The target is a transposase from Lactobacillales.

Target sequence: MSIRYSQDFKDSLVKLHQEGRSLKSLAEEFGPSKDSIAIWVKQATPIMIKGQSKTLKDVKQLEKRLAILEEENEILSRIA

Starting binder sequence: MSPPEKFVKIASEFASSGLSAEEFIKKRGVSLHEGYALAHGAAAVAAEQGEEELRRAAERMARELKELIEELES

Predicted structure:
């Protein structure tokens, strides 16, 4: 099985890119493809939602919570 | 040297060095965030290889560097 990189590792590479390291340089030194690193950089980039800065990571976390709540609500409706 | 071989070497050197993580990265001439990435890469490779002692050393390196990052960026 291939190496599983932690979120801390991915965050470290994103930080290095934000400090000026190229995607190619990071890929050559650390191993993940530059396409993978680009995805991680995009996921860390803040966007504005309702006047608040949110990252894609934040949005994905909210989506997970929403899915849990929707399942809980469906269960509660069947009990009634 | 391939990145997995480099990471194992780094973890082994740190474990045998007797240095703090801060001293180790200064000796190697790498930045704080670069050292943090190397430590986590080393922990991942050591875990994949079943090298528990190296994994623990790499995780110690990562933990020490995280604390320093938090101090300097606070």
């Amino acid at each position: 099985m291939s190496i599983r990189y932690s979120q801390d590792f991915k965050d470290s590479l994103v930080k290095l890119h934000q400090e000026g390291r190229s995607l190619k340089s990071l890929a050559e030194e650390f191993g993940p493809s530059k396409d993978s690193i680009a995805i991680w950089v995009k996921q860390a980039t803040p966007i504005m939602i309702k006047g608040q800065s949110k990252t894609l990571k934040d949005v994905k976390q909210l989506e997970k919570r929403l899915a849990i709540l929707e399942e809980e609500n469906e269960i509660l409706s069947r009990i009634a | 040297m391939s990145p997995p071989e480099k990471f194992v070497k780094i973890a082994s050197e740190f474990a045998s060095s007797g240095l703090s993580a801060e001293e180790f990265i200064k000796k190697r001439g790498v930045s704080l965030h670069e050292g943090y990435a190397l430590a986590h890469g080393a922990a991942a490779v050591a875990a994949e290889q079943g090298e528990e002692e190296l994994r623990r050393a790499a995780e110690r390196m990562a933990r020490e560097l995280k604390e320093l990052i938090e101090e300097l960026e606070s």

All structures and binding outcomes here are computed predictions, not laboratory measurements.

## Step 1: Positions 38 and 40

Would mutating the binder from L to I at position 38 and H to Y at position 40 set it back?

Result: Yes, predicted binding worsens. In the starting design, both sit on helix 3, L38 against target F30 and H40 against target D8 and F9. The mutant cannot be placed reliably on the target, and neither mutation can be singled out. The starting design remains the incumbent, the best so far.

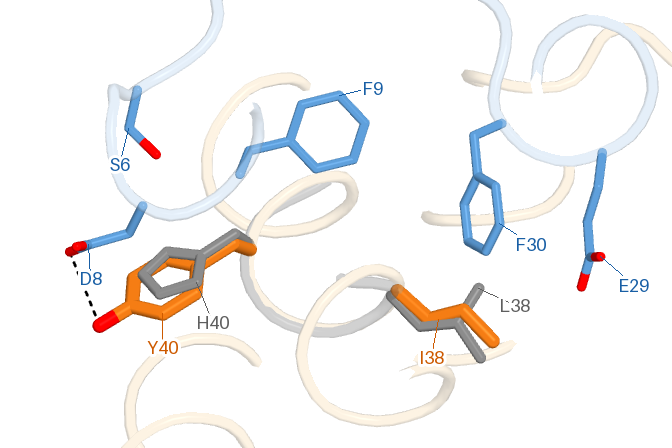
L to I at position 38 and H to Y at position 40, with old side chains in gray, new ones in orange, and target residues including D8, F9 and F30 in blue. These views use one predicted model apiece and draw its polar contacts as dashes; the text follows the consensus of the predictions, so the two can differ.

## Step 2: Position 44

With A to W at position 44, would the binder hold the target more firmly?

Result: No, less firmly, the model predicts. The small A44 on helix 3 rests against target Y5. Tryptophan leaves the binding geometry uncertain, perhaps because its double ring needs too much room.

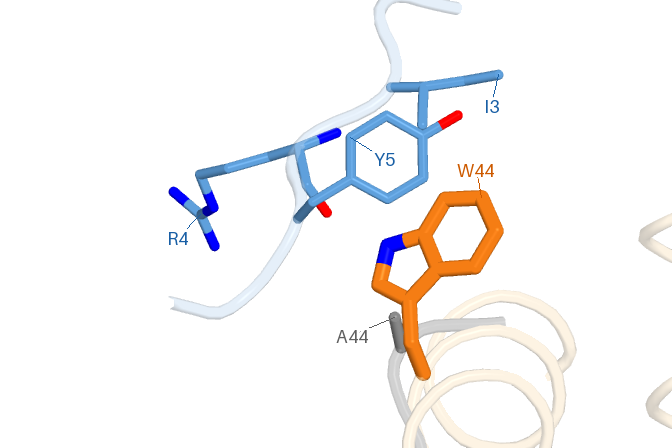
A to W at position 44, near target I3, R4 and Y5.

## Step 3: Position 40

Does H to S at position 40 undermine what the incumbent does well?

Result: No, predicted binding keeps pace. Serine retains histidine's contact with target F9 but not D8. Binder Y36 now touches and hydrogen-bonds to that aspartate, which may compensate. Binder P3 also reaches target E29, while binder P4 and H33 lose target I3 and L16, respectively. A tie leaves the incumbent in place.

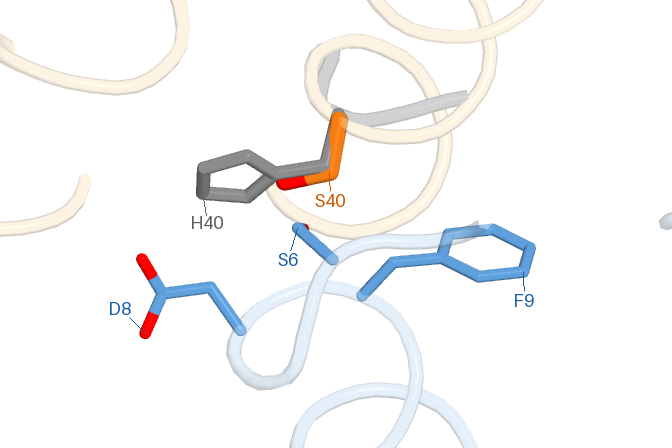
H to S at position 40, near target S6, D8 and F9.

## Step 4: Positions 36 and 45

Do Y to S at position 36 and V to E at position 45 leave the binder holding the target better or worse?

Result: Neither; computed binding looks about equal. On helix 3, Y36 only grazes target D8 and S12, and V45 grazes target I3. The new serine hydrogen-bonds to target S12, while the glutamate finds no lasting partner. Binder A37 and K66 pick up target F9 and D8, and binder H40 hydrogen-bonds to target S6, but binder P4 loses target I3. The added contacts bring no clear benefit, and neither mutation is kept.

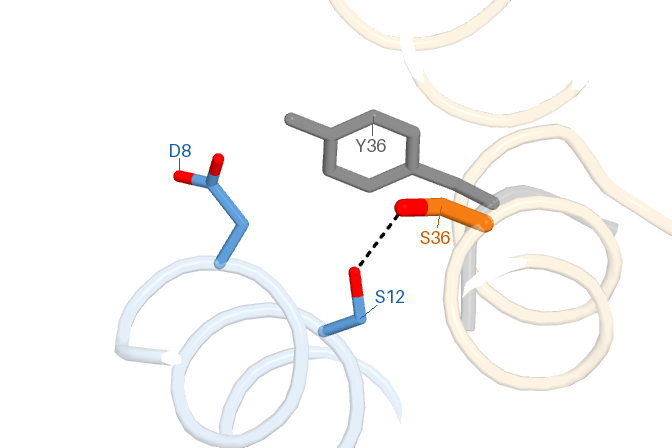
Y to S at position 36, near target D8 and S12.

## Step 5: Position 36

Is binding gained or reduced with Y to D at position 36?

Result: Neither; the prediction is essentially unchanged. Aspartate also replaces tyrosine's glancing contacts with a hydrogen bond to target S12, and binder P4 again loses target I3. The bond may only repay the cost of taking polar groups out of water. Y36 stays.

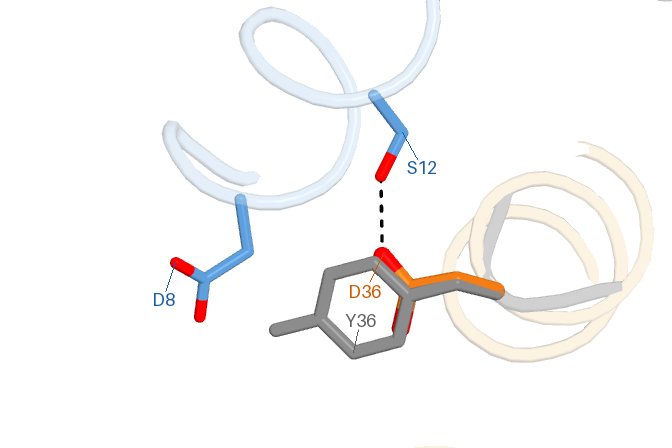
Y to D at position 36, near target D8 and S12.

## Step 6: Position 7

Would F to W at position 7 be a step backward?

Result: Yes, modelled binding worsens. F7, on helix 1, lies against target F30, and with tryptophan no dependable complex emerges. The larger ring may fit this hydrophobic contact poorly.

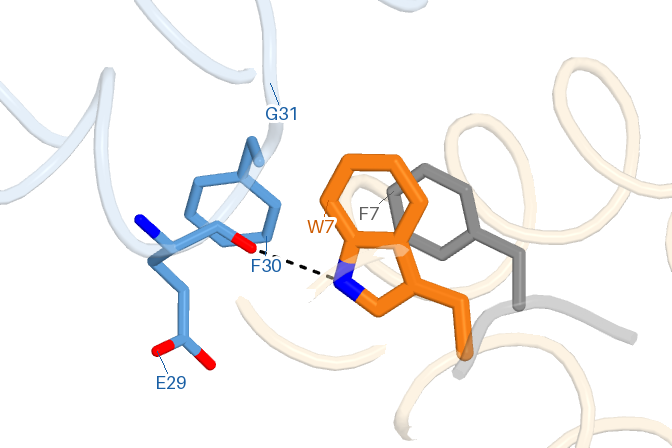
F to W at position 7, near target E29, F30 and G31.

## Step 7: Position 40

With H to Y at position 40 alone, would the binder grip more firmly?

Result: No, the predicted grip is weaker. Histidine's fit against target D8 and F9 gives way to an uncertain placement of the binder. Since serine is tolerated, tyrosine's bulk is a plausible cause. This mutation could by itself account for step 1.

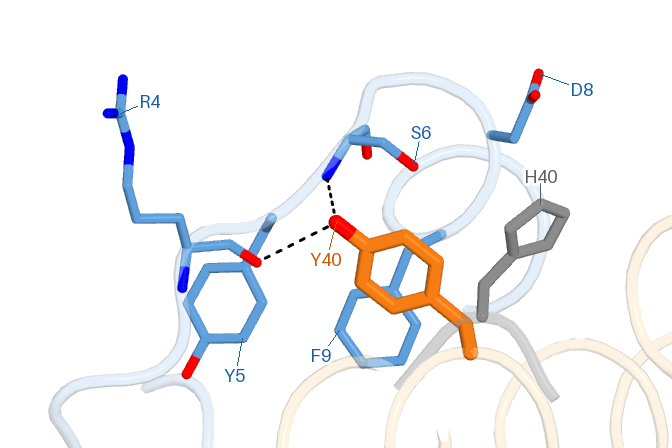
H to Y at position 40, near target S6, D8 and F9.

## Step 8: Position 41

Does G to F at position 41 undermine the incumbent's hold?

Result: Yes, predicted binding falls sharply. G41 on helix 3 just brushes target F9, and the mutant has no convincing bound arrangement. Glycine's lack of a side chain probably permits a close approach that a phenyl ring blocks.

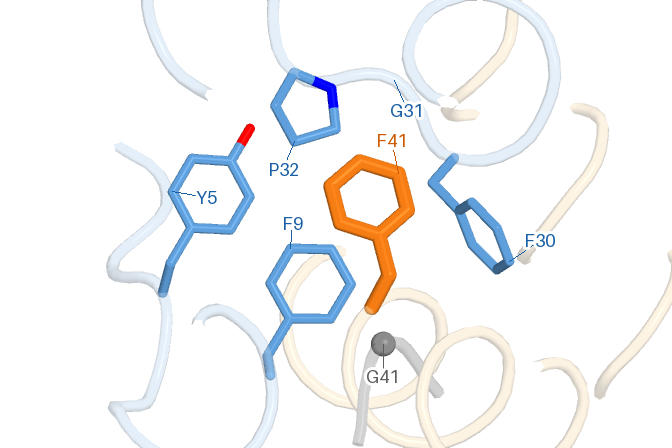
G to F at position 41, near target Y5, F9 and F30.

## Step 9: Position 6

Does K to Q at position 6 leave the binder gripping the target better or worse than the incumbent?

Result: Neither; predicted binding is about equal. K6 on helix 1 forms a salt bridge with target E29, which neutral glutamine hardly reaches. Binder H33 also loses target L16. The salt bridge appears dispensable, though the incumbent keeps K6.

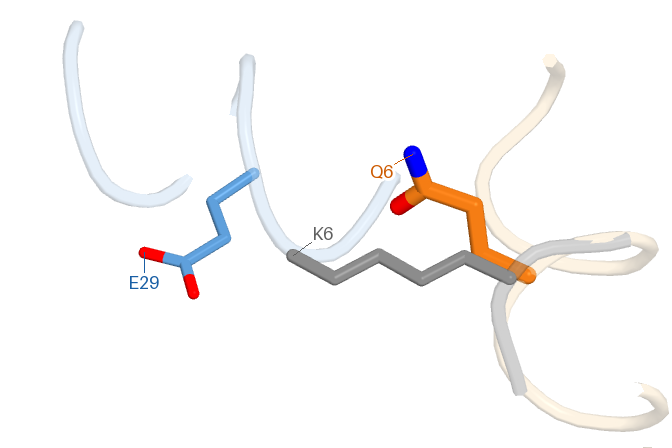
K to Q at position 6, near target E29.

## Step 10: Position 44

Is binding gained or reduced with A to Y at position 44?

Result: Reduced, by prediction. Alanine fits against target Y5, whereas tyrosine, like tryptophan, yields no trustworthy complex. Large aromatic rings seem unsuited to this spot, despite the aromatic neighbor.

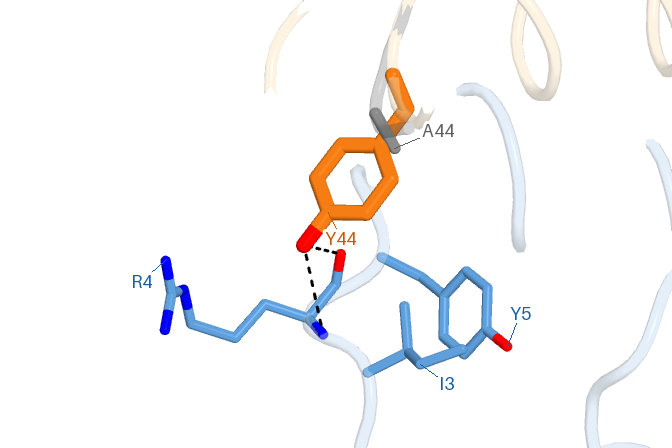
A to Y at position 44, near target I3, R4 and Y5.

## Step 11: Position 44

Would A to D at position 44 be a step backward?

Result: No, a predicted step forward. Aspartate preserves alanine's contact with target Y5 and also nestles against target S6, hydrogen-bonding to its backbone and side chain. A short carboxylate is well suited to accepting bonds from a backbone NH and a hydroxyl, which likely explains the gain. Elsewhere, binder Y36 settles against target S12 and binder H33 loses target L16. This design becomes the incumbent.

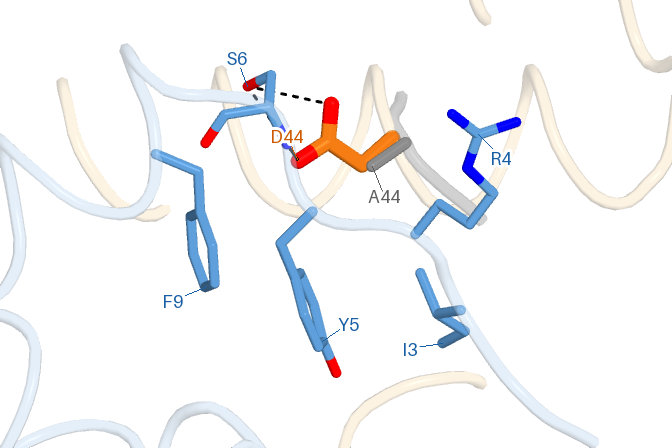
A to D at position 44, near target Y5, S6 and F9.

## Step 12: Positions 6 and 27

With K to R at both positions 6 and 27, would the binder hold on more firmly?

Result: No, about as firmly as before in the model. R6 trades lysine's salt bridge with target E29 for a hydrogen bond to that residue's backbone. Position 27, on helix 2, has no stable target contact either way. Binder E48 gains target I3, but the incumbent stands.

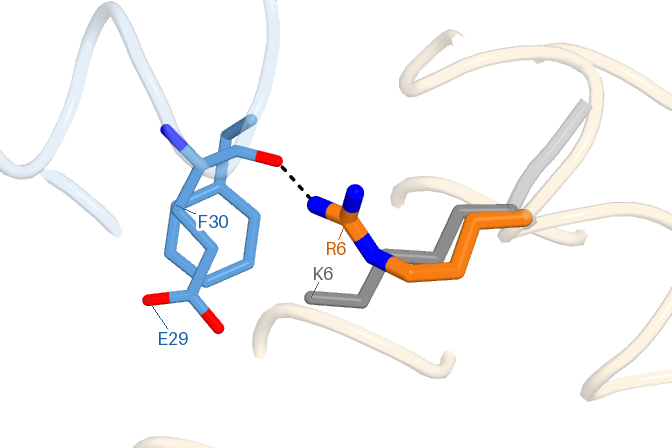
K to R at position 6, near target E29 and F30.

## Step 13: Positions 7 and 40

Do F to R at position 7 and H to S at position 40 undermine the incumbent?

Result: Yes, computed binding is far worse. In this incumbent, F7 touches target F9 and F30, and H40 touches target D8 and F9. The double mutant finds no reliable position. Serine was tolerated in the starting design, so suspicion falls on arginine's charge among hydrophobic rings, though that mutation is not tested alone.

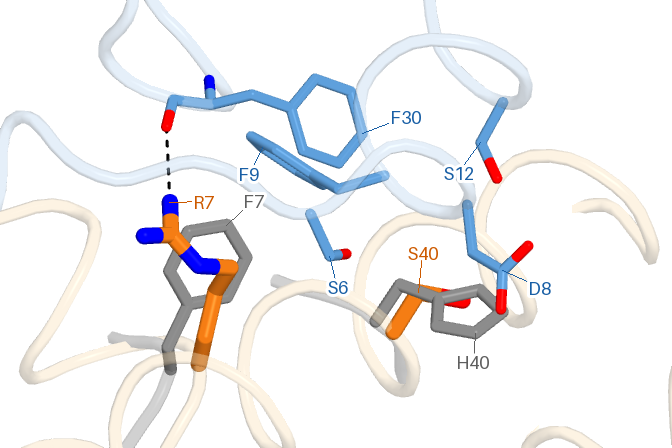
F to R at position 7 and H to S at position 40, near target D8, F9 and F30.

## Step 14: Position 40

With binder D44 in place, does H to Y at position 40 leave the design holding the target better or worse?

Result: Far worse, the model predicts. Replacing the histidine beside target D8 and F9 again leaves the complex uncertain. Binder D44 apparently cannot offset tyrosine's poor fit.

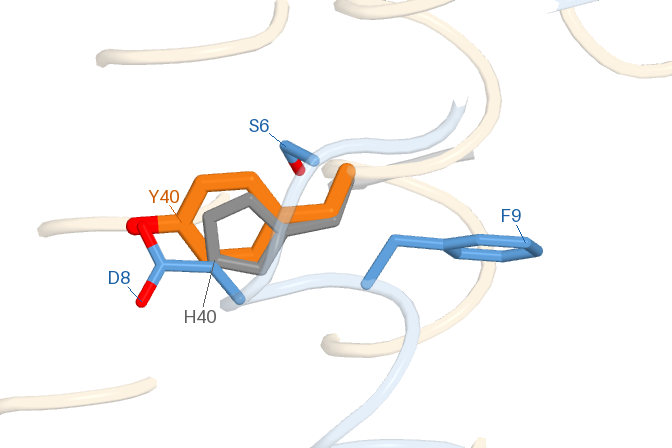
H to Y at position 40, near target S6, D8 and F9.

## Step 15: Position 44

Is binding gained or reduced with D to I at position 44?

Result: Predicted binding is greatly reduced, and the binder has no well-defined placement. Isoleucine's side chain cannot make aspartate's hydrogen bonds to target S6, and its branched shape may also crowd target Y5. D44 stays.

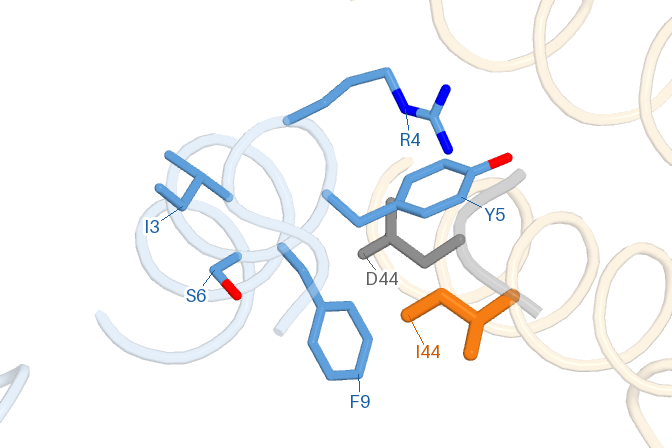
D to I at position 44, near target Y5, S6 and F9.

## Step 16: Positions 38 and 47

Would L to I at position 38 and A to R at position 47 set the binder back?

Result: No, predicted binding improves. Isoleucine, like leucine, sits against target F30. Farther along helix 3, where A47 had no lasting partner, arginine's long side chain hydrogen-bonds to the backbone of target R4. Binder E48 gains target I3, while binder K6 loses its salt bridge to target E29 and binder F7 loses target F9. The new hydrogen bond is a plausible contributor, but neither mutation is isolated. Both pass into the new incumbent.

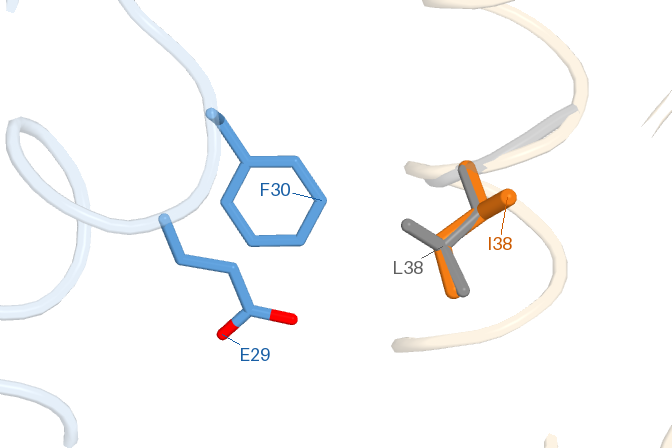
L to I at position 38, near target E29 and F30.

## Step 17: Position 7

With F to L at position 7, would the binder hold the target more firmly?

Result: Yes, more firmly, by prediction. Both side chains lean on target F30, so the contacts alone do not explain the gain. Leucine, smaller but still hydrophobic, may simply fit more comfortably. The mutation is kept.

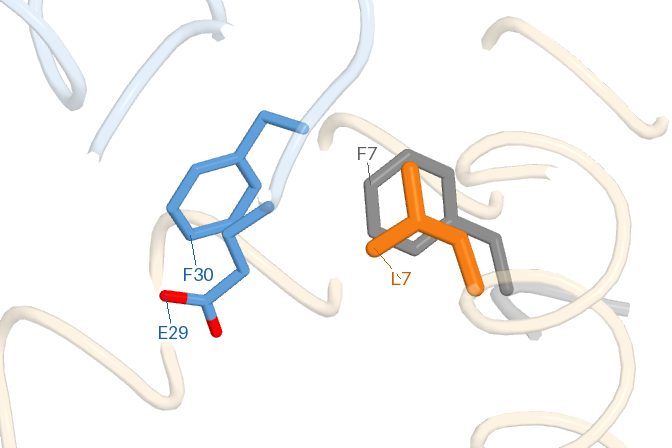
F to L at position 7, near target E29, F30 and G31.

## What does this target want from a binder?

The best design carries F to L at position 7, L to I at position 38, A to D at position 44 and A to R at position 47. Its interface is confidently modelled, and it is predicted to bind far better than the starting design.

Final binder sequence: MSPPEKLVKIASEFASSGLSAEEFIKKRGVSLHEGYAIAHGAADVAREQGEEELRRAAERMARELKELIEELES

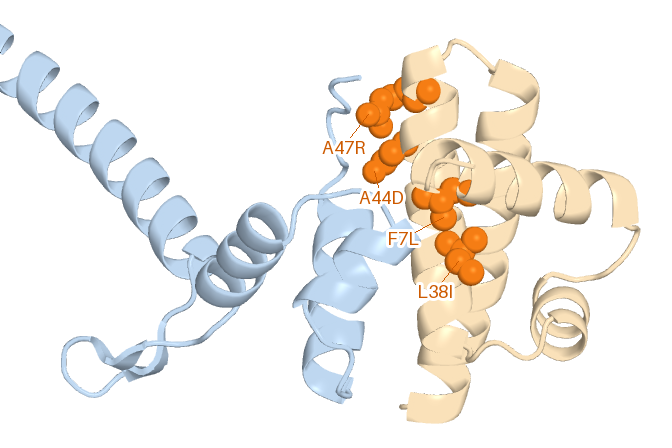
The final complex, with the target in pale blue, the binder in pale orange and side chains that differ from the start as orange spheres.

The predictions favor modestly sized hydrophobic side chains around target F30, supplied by binder P3, L7, A37 and I38. At binder position 7, leucine does better than phenylalanine, tryptophan does worse, and arginine is suspect.

Along the target loop from R4 to S6, they favor hydrogen-bonding partners. The clearest case is aspartate at binder position 44, where tryptophan, tyrosine and isoleucine are all disfavored. Binder R47 reaches the same loop's backbone, though its support comes only in combination with I38.

Near target F9, they argue against added bulk: binder position 40 accepts histidine or serine but not tyrosine, and position 41 strongly prefers glycine to phenylalanine. Binder positions 6 and 36 are more forgiving, as neither a salt bridge to target E29 nor a hydrogen bond to target S12 makes a clear difference to predicted binding.